How can a small helical protein grip a surface that is partly greasy and partly charged? The target, a nucleotide-binding protein from Gammaproteobacteria, presents a mostly helical site where phenylalanines and valines lie among acidic, basic and neutral polar side chains. A binder must cover the hydrocarbon without stranding the polar groups.

Target sequence: MSAKILVSDTNIWIDLHRSGLLSTVFALPHHFVTTDFVWRELRQPPGQQLTDLGLTIEGLSGDEVVSLFELRQTLGNSSLADVSCYFLARERRWPLLTGDGALRKSGQQGQLEVRGVLWILDELERHALLSTQQLADALDRMLKAGARLPETECRKRLNRWR

Starting design, a 73-residue minibinder: VSAREILERIIRAARAFREYVRRQGADGTREARLLDRALRRAEEIARRGDADDALLEELAERLRRLIRDAYQQ

This is the structural model for those sequences.
Amino acid sequence: MSAKILVSDTNIWIDLHRSGLLSTVFALPHHFVTTDFVWRELRQPPGQQLTDLGLTIEGLSGDEVVSLFELRQTLGNSSLADVSCYFLARERRWPLLTGDGALRKSGQQGQLEVRGVLWILDELERHALLSTQQLADALDRMLKAGARLPETECRKRLNRWR
Amino acid sequence: VSAREILERIIRAARAFREYVRRQGADGTREARLLDRALRRAEEIARRGDADDALLEELAERLRRLIRDAYQQ
């Protein structure tokens, strides 16, 4: 089992916040990074809460920012924050942690490893950081709070955990 | 890719960056004002269609430098 450096988007943290899992997620052996563009958009949870827990803002060089804004023009309806996540993951060859369908498609076309919040729950199970009851409860809270997750994949986990 | 296409791409990027800077409340800085002036000049020259490639390349490089400088401030 190898630790990963994971480039996270805004929506992953919103979903984990809704489930009450923020501090637990940072007990995983993975290192979570994001861009300053994502960090500045975070409200609930505020970005400072995440950096206090261990989220790292990975700096872009000035030349990388120029390239980012050029890339932003080719990715249509994607937000600057989302494009910045894809850009960072691509430049560093780090896995992308996102629940957004367009960002997942971009990452897959760039041959990046792409993971979502359900993978994070599987990691919490694998590392024995939560019981199956706690995992089922957290997923249920996340869904009730409006997380948009693949229904079949959610049911598979709930069936296994309950 | 022509010098004109390159300049037009960086003009679009510079417009997007200027809007980002404005939304952050940082459009009053010296670096942001320098970028805004250079962007307006580049837009004017690109519209005319009669500039030589050396001028177009110079404008593109200047815009890149000003974006870089404004971001790092």

Every structure and outcome here comes from computation, with no experimental measurement behind it. Each variant mutates the binder and is compared with the template, the best design so far. The binder meets the target through its first and third helices.

## Variant 1

Problem: In the binder's first helix, Ala16 touches target Phe69, while Tyr20 rests against target Phe37, Phe69 and Leu80 and hydrogen-bonds to Arg40. What do A16L and Y20F do?

Solution: Predicted binding is weaker. Leu16 extends to target Arg72 and Gln73, and Phe20 keeps the nonpolar contacts but loses the hydrogen bond. Binder Arg12 and Gln24 gain hydrogen bonds to target Gln73 and Arg40, respectively. The missing hydroxyl or leucine's polar surroundings could be responsible.

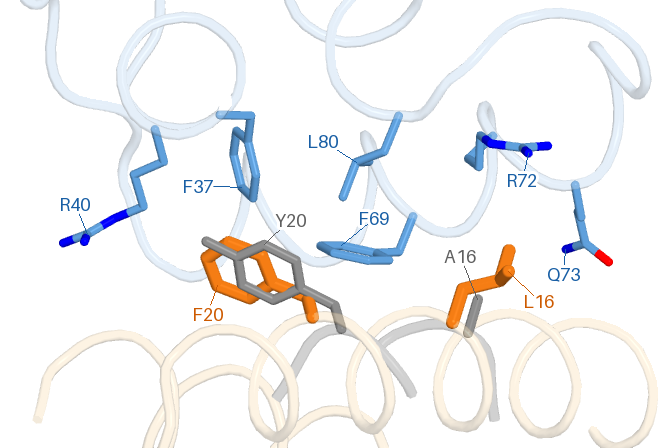
Y20F and A16L near target Phe37, Arg40, Phe69, Arg72 and Gln73, with old side chains gray, new ones orange and target residues blue. In every panel, a dashed line is a polar contact in that particular model; the text follows the consensus of the predictions, so the two can differ.

## Variant 2

Problem: Tyr71, in the binder's third helix, hydrogen-bonds to target Asp36 and touches Phe37 and Val65. What happens when Y71I joins Y20V, at the tyrosine beside target Phe69?

Solution: The calculation strongly disfavors the pair and cannot place the binder reliably. Short, branched side chains probably lack the tyrosines' reach, and neither offers a hydroxyl.

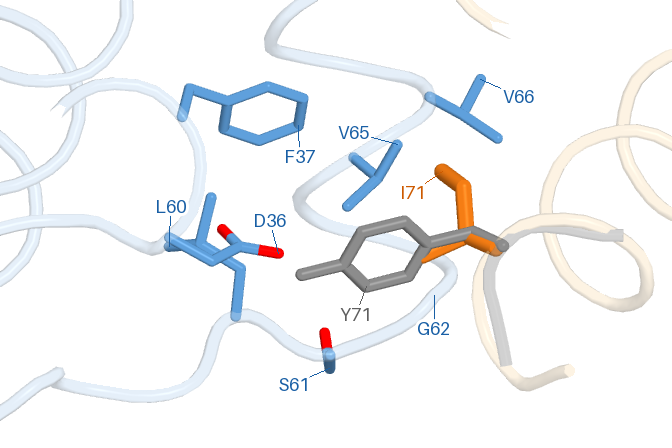
Y71I, overlaid on the template's pose, near target Asp36, Phe37 and Val65.

## Variant 3

Problem: Binder Phe17, in the first helix, lies against target Val65 and Phe69, and Tyr20 shares Phe69. How do F17W and Y20M fare?

Solution: They are predicted to be very harmful, leaving the binding mode uncertain. Tryptophan may crowd the patch, or flexible methionine may replace a flat ring poorly.

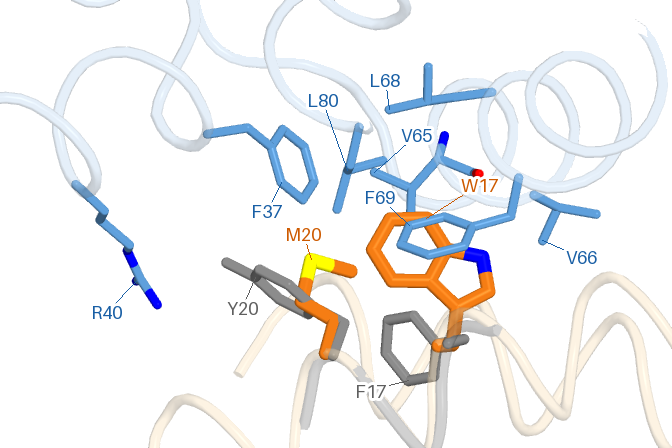
Y20M and F17W, overlaid on the template's pose, near target Phe37, Val65 and Phe69.

## Variant 4

Problem: Neither Val1, at the binder's tip, nor Arg9, in its first helix, touches the target steadily. Do V1M and R9L matter?

Solution: The calculation favors them, and this variant becomes the template. Leu9 now touches target Gln73, while Met1 remains without a steady partner. Binder Gln24 gains a hydrogen bond to target Arg40, and binder Tyr71 loses touch with Phe37. Leucine plausibly extends the interface by covering glutamine's hydrocarbon stem, though its effect is not isolated.

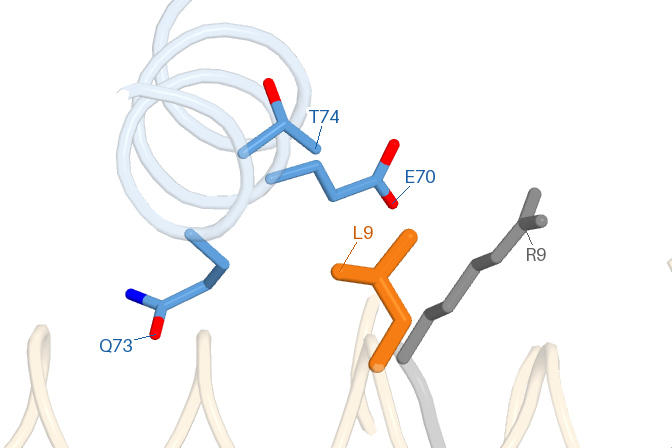
R9L near target Glu70, Gln73 and Thr74.

## Variant 5

Problem: In the binder's third helix, Arg64 lies across target Val66 and forms a salt bridge with Glu70, while Gln72 touches target Gly62. What follows from R64E and Q72N?

Solution: Predicted binding is much weaker. The binder docks differently, with Glu64 pairing with target Arg40 and Asn72 only grazing target Arg72. Repulsion between the new glutamate and target Glu70 may work against the original arrangement.

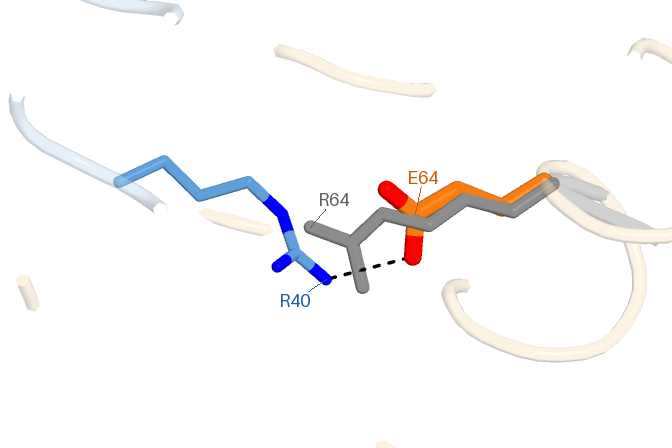
R64E near target Arg40, with the old binder overlaid on the new pose.

## Variant 6

Problem: Suppose Q72N, beside target Gly62, comes with a neutral replacement for the arginine paired with target Glu70. What is the result with R64N?

Solution: This pair is heavily disfavored, and no dependable placement emerges. Losing arginine's charge and length may be enough without any repulsion, although Q72N, shared with the previous variant, could also contribute.

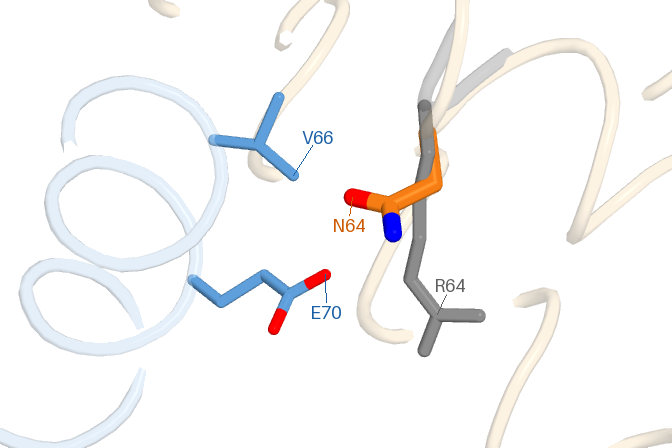
R64N, overlaid on the template's pose, near target Val66 and Glu70.

## Variant 7

Problem: Binder Phe17 and Arg64 touch the neighboring target residues Val65 and Val66, respectively. What comes of F17W with R64L?

Solution: Predicted binding falls sharply, and the docking is unresolved. Leucine might cover Val66 but cannot form a salt bridge with target Glu70, and tryptophan may again be too large.

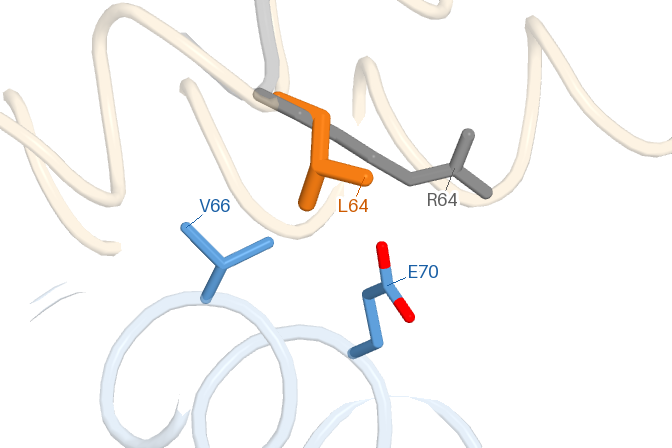
R64L, overlaid on the template's pose, near target Val66 and Glu70.

## Variant 8

Problem: Binder Arg12, in the first helix, touches target Gln73, and Arg64 pairs with target Glu70. How does the design respond to R12K and R64Y?

Solution: The mutations are predicted to be very harmful, with no clear bound arrangement. Lysine preserves the charge at 12 whereas tyrosine removes it at 64, making the lost salt bridge the likelier cause.

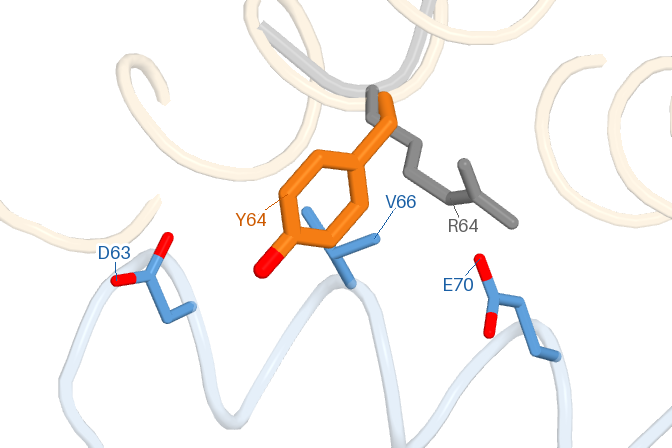
R64Y, overlaid on the template's pose, near target Asp63, Val66 and Glu70.

## Variant 9

Problem: Binder Phe17 and Tyr71 both touch target Val65, and Tyr71 also hydrogen-bonds to Asp36. What do F17Y and Y71E bring?

Solution: The calculation strongly disfavors them and settles on no trustworthy complex. Glutamate would put a negative charge near target Asp36, while the hydroxyl at 17 may be buried without a partner.

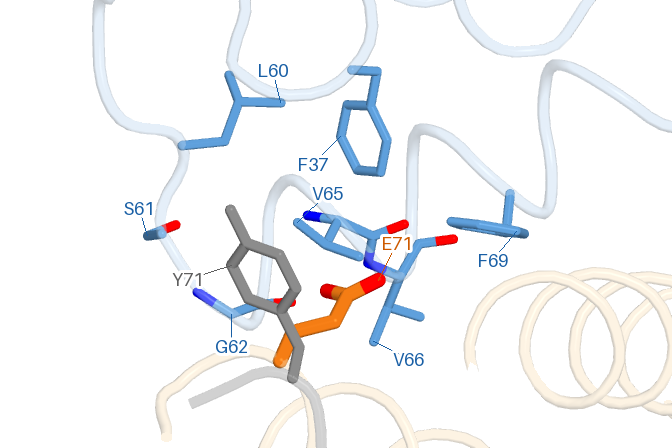
Y71E, overlaid on the template's pose, near target Phe37, Val65 and Phe69.

## Variant 10

Problem: Ile10, in the binder's first helix, touches target Glu70. Arg68, in the third, touches target Gly62 and forms a salt bridge with Asp63. What about I10F and R68M?

Solution: Predicted binding is far weaker, and the binder's position is doubtful. Methionine has much of arginine's length but no charge, and phenylalanine may be too bulky beside target Glu70.

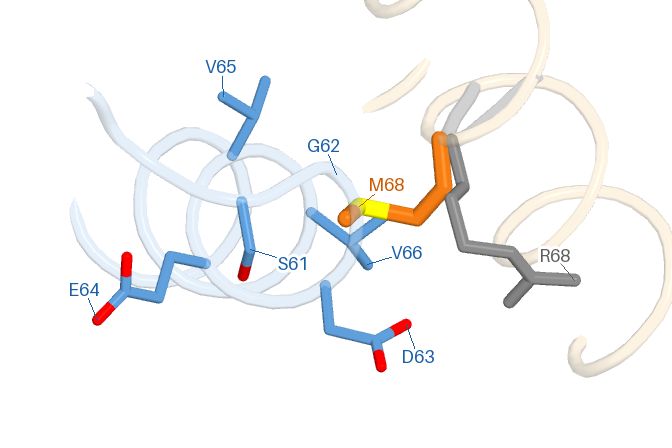
R68M, overlaid on the template's pose, near target Gly62 and Asp63.

## Variant 11

Problem: Binder Ile10 and Arg64 both contact target Glu70. What happens when I10V and R64S shrink them?

Solution: The change is predicted to be very harmful, and the complex cannot be modelled with confidence. Valine removes just one carbon, so suspicion falls mainly on serine, which lacks arginine's reach and charge.

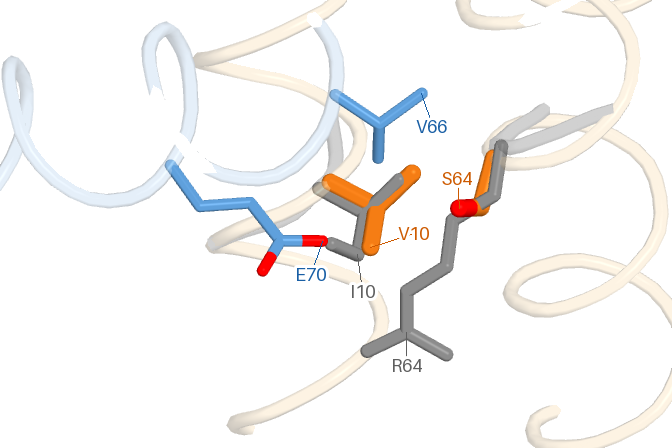
R64S and I10V, overlaid on the template's pose, near target Val66 and Glu70.

## Variant 12

Problem: Binder Ile10 rests on target Glu70, and binder Gln72 on target Gly62. Where do I10T and Q72E lead?

Solution: Predicted binding is stronger, so both mutations enter the template. Thr10 hydrogen-bonds to target Glu70, which binder Leu9 now touches too. Glu72 stays against target Gly62 and hydrogen-bonds to its backbone. Each mutation appears to give a polar group a partner, and either could account for the gain.

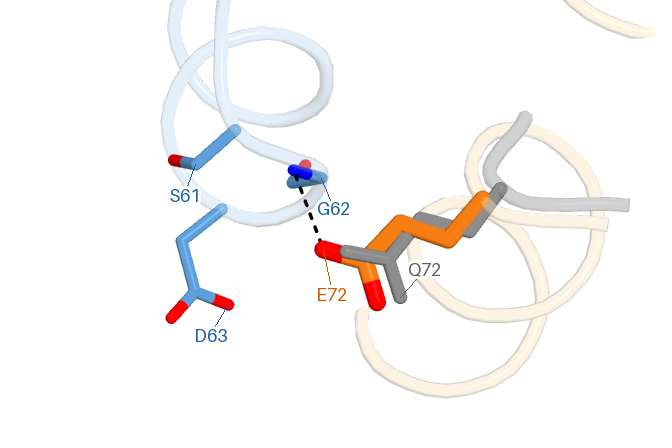
Q72E near target Ser61, Gly62 and Asp63.

## Variant 13

Problem: Binder Leu9 covers target Glu70 and Gln73, and binder Glu72 bonds to the backbone of target Gly62. What is the effect of L9R and E72R?

Solution: The pair is strongly disfavored. Arg9 only brushes leucine's former partners, and the binder's new Arg72 finds no steady contact. The hydrogen bonds from binder Thr10 to target Glu70 and from binder Tyr71 to target Asp36 also disappear, suggesting that the whole interface loosens.

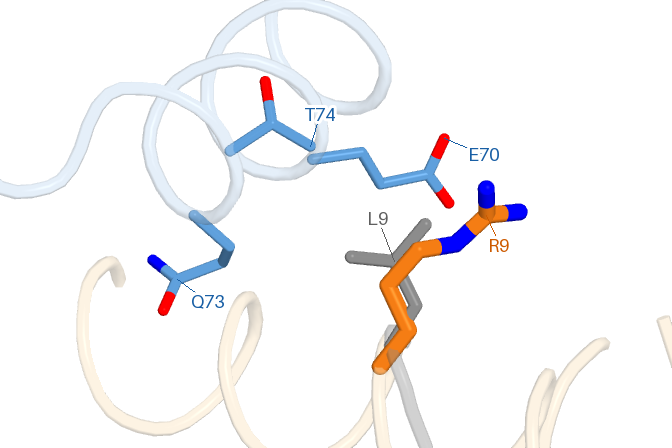
L9R near target Glu70, Gln73 and Thr74.

## Variant 14

Problem: Binder Tyr20 spans target Phe37, Phe69 and Leu80, while binder Glu72 meets target Gly62. How do Y20N and E72K compare?

Solution: Predicted binding is much weaker, with no reliable docking. Asparagine is probably too small and polar for that greasy cluster, and a lysine side chain cannot accept a backbone hydrogen bond.

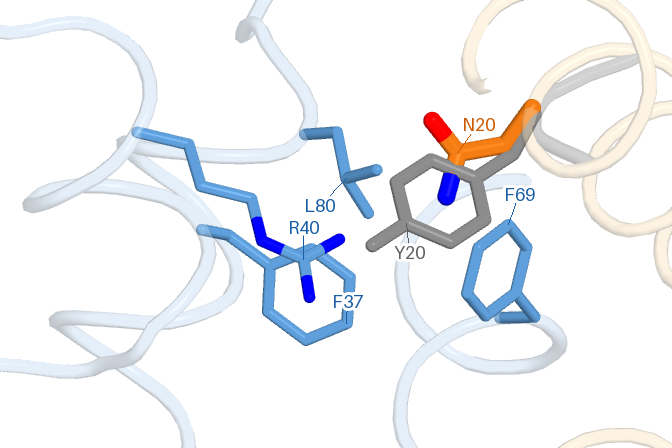
Y20N, overlaid on the template's pose, near target Phe37, Arg40, Phe69 and Leu80.

## Variant 15

Problem: Binder Arg68 touches target Gly62 and pairs with Asp63. Binder Tyr71 touches target Ser61 and Val65 and hydrogen-bonds to Asp36. What do R68I and Y71F change?

Solution: The calculation disfavors them by a wide margin. Ile68 touches target Gly62, Asp63 and now Val66, while Phe71 keeps only Val65. The salt bridge and hydrogen bond are both gone, and nonpolar contact apparently does not compensate.

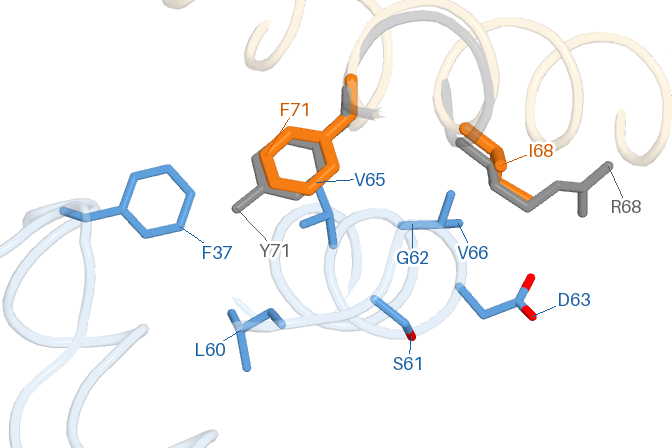
Y71F and R68I near target Ser61, Gly62, Asp63, Val65 and Val66.

## Variant 16

Problem: Binder Tyr20 sits among target Phe37, Phe69 and Leu80, near Arg40, and Ile67 in the third helix touches target Val66. What results from Y20E and I67W?

Solution: They are predicted to be very harmful, and the binding mode remains unsettled. Glutamate might attract target Arg40 but would bring charge into a nonpolar cluster, and tryptophan may not fit against Val66.

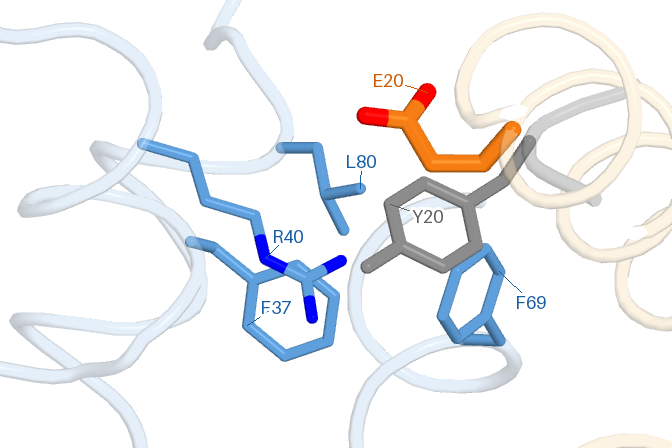
Y20E, overlaid on the template's pose, near target Phe37, Arg40, Phe69 and Leu80.

## Variant 17

Problem: Binder Arg12 touches target Gln73, and binder Phe17 touches target Val65 and Phe69. How are R12Q and F17Y received?

Solution: Predicted binding drops steeply, without a credible placement. Every variant that enlarges Phe17 fares badly, which suggests a tight nonpolar fit, though the lost charge at 12 may matter too.

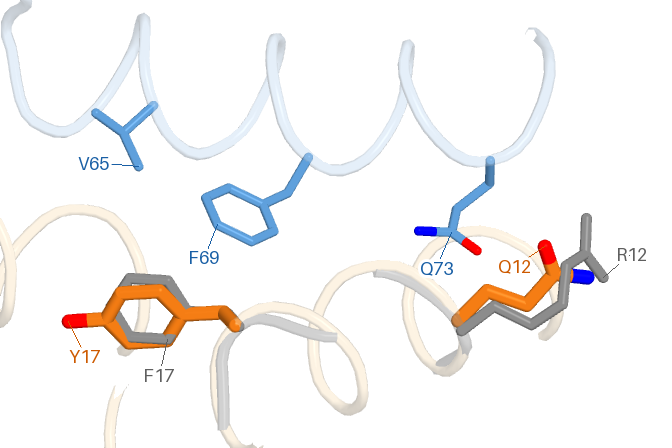
F17Y and R12Q, overlaid on the template's pose, near target Val65, Phe69 and Gln73.

## Variant 18

Problem: Binder Ala16 touches target Phe69, while Ala26, in a binder loop, has no steady target contact. What do A16D and A26I do?

Solution: They are predicted to be helpful, and both are kept. Asp16 still touches target Phe69 and adds a salt bridge to target Arg72 and a hydrogen bond to Gln73. Ile26 makes no steady contact, so aspartate is the likelier contributor. Leucine reached the same neighbors in the first variant but could form neither bond.

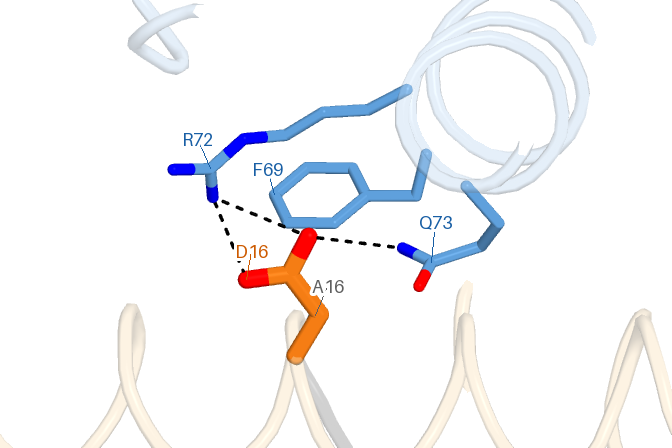
A16D near target Phe69, Arg72 and Gln73.

## What the predictions favor

The best design carries V1M, R9L, I10T, A16D, A26I and Q72E. Its interface is modelled with confidence, and its predicted binding is much stronger than that of the starting design.

Final design: MSAREILELTIRAARDFREYVRRQGIDGTREARLLDRALRRAEEIARRGDADDALLEELAERLRRLIRDAYEQ

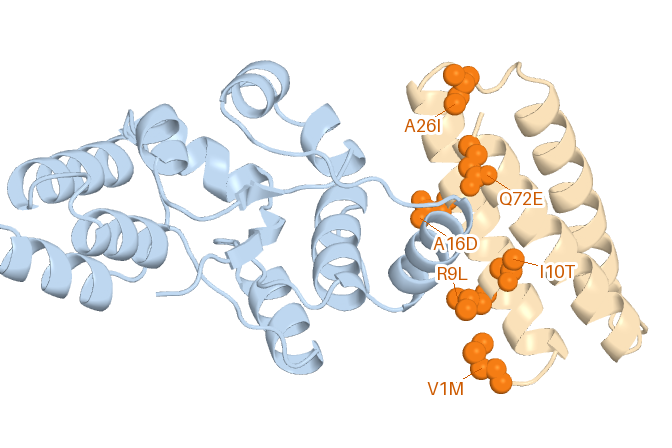
The final complex, with the target pale blue, the binder pale orange and side chains that differ from the start as orange spheres.

Because mutations come in pairs, preferences at single positions are inferences. The predictions favor a nonpolar center with closely fitting side chains: binder Phe17 on target Val65 and Phe69, Tyr20 on Phe37, Phe69 and Leu80, and Ile67 on Val66. Binder Ala13 also touches target Phe69 and Glu70, but is never varied.

Around that center, they favor matched polar partners. Binder Arg64 and Arg68 pair with target Glu70 and Asp63, and binder Asp16 with target Arg72. The hydroxyls of binder Thr10 and Tyr71 meet target Glu70 and Asp36, while binder Glu72 bonds to the backbone of target Gly62. Binder Leu9 and Arg12 cover target Gln73.

The calculation disfavors variants that replace either tyrosine, remove the positive charge at 64 or 68, enlarge the side chain at 17 or 67, or put a positive charge at binder position 72. Above all, the predictions argue against trading a salt bridge or hydrogen bond for nonpolar contact alone.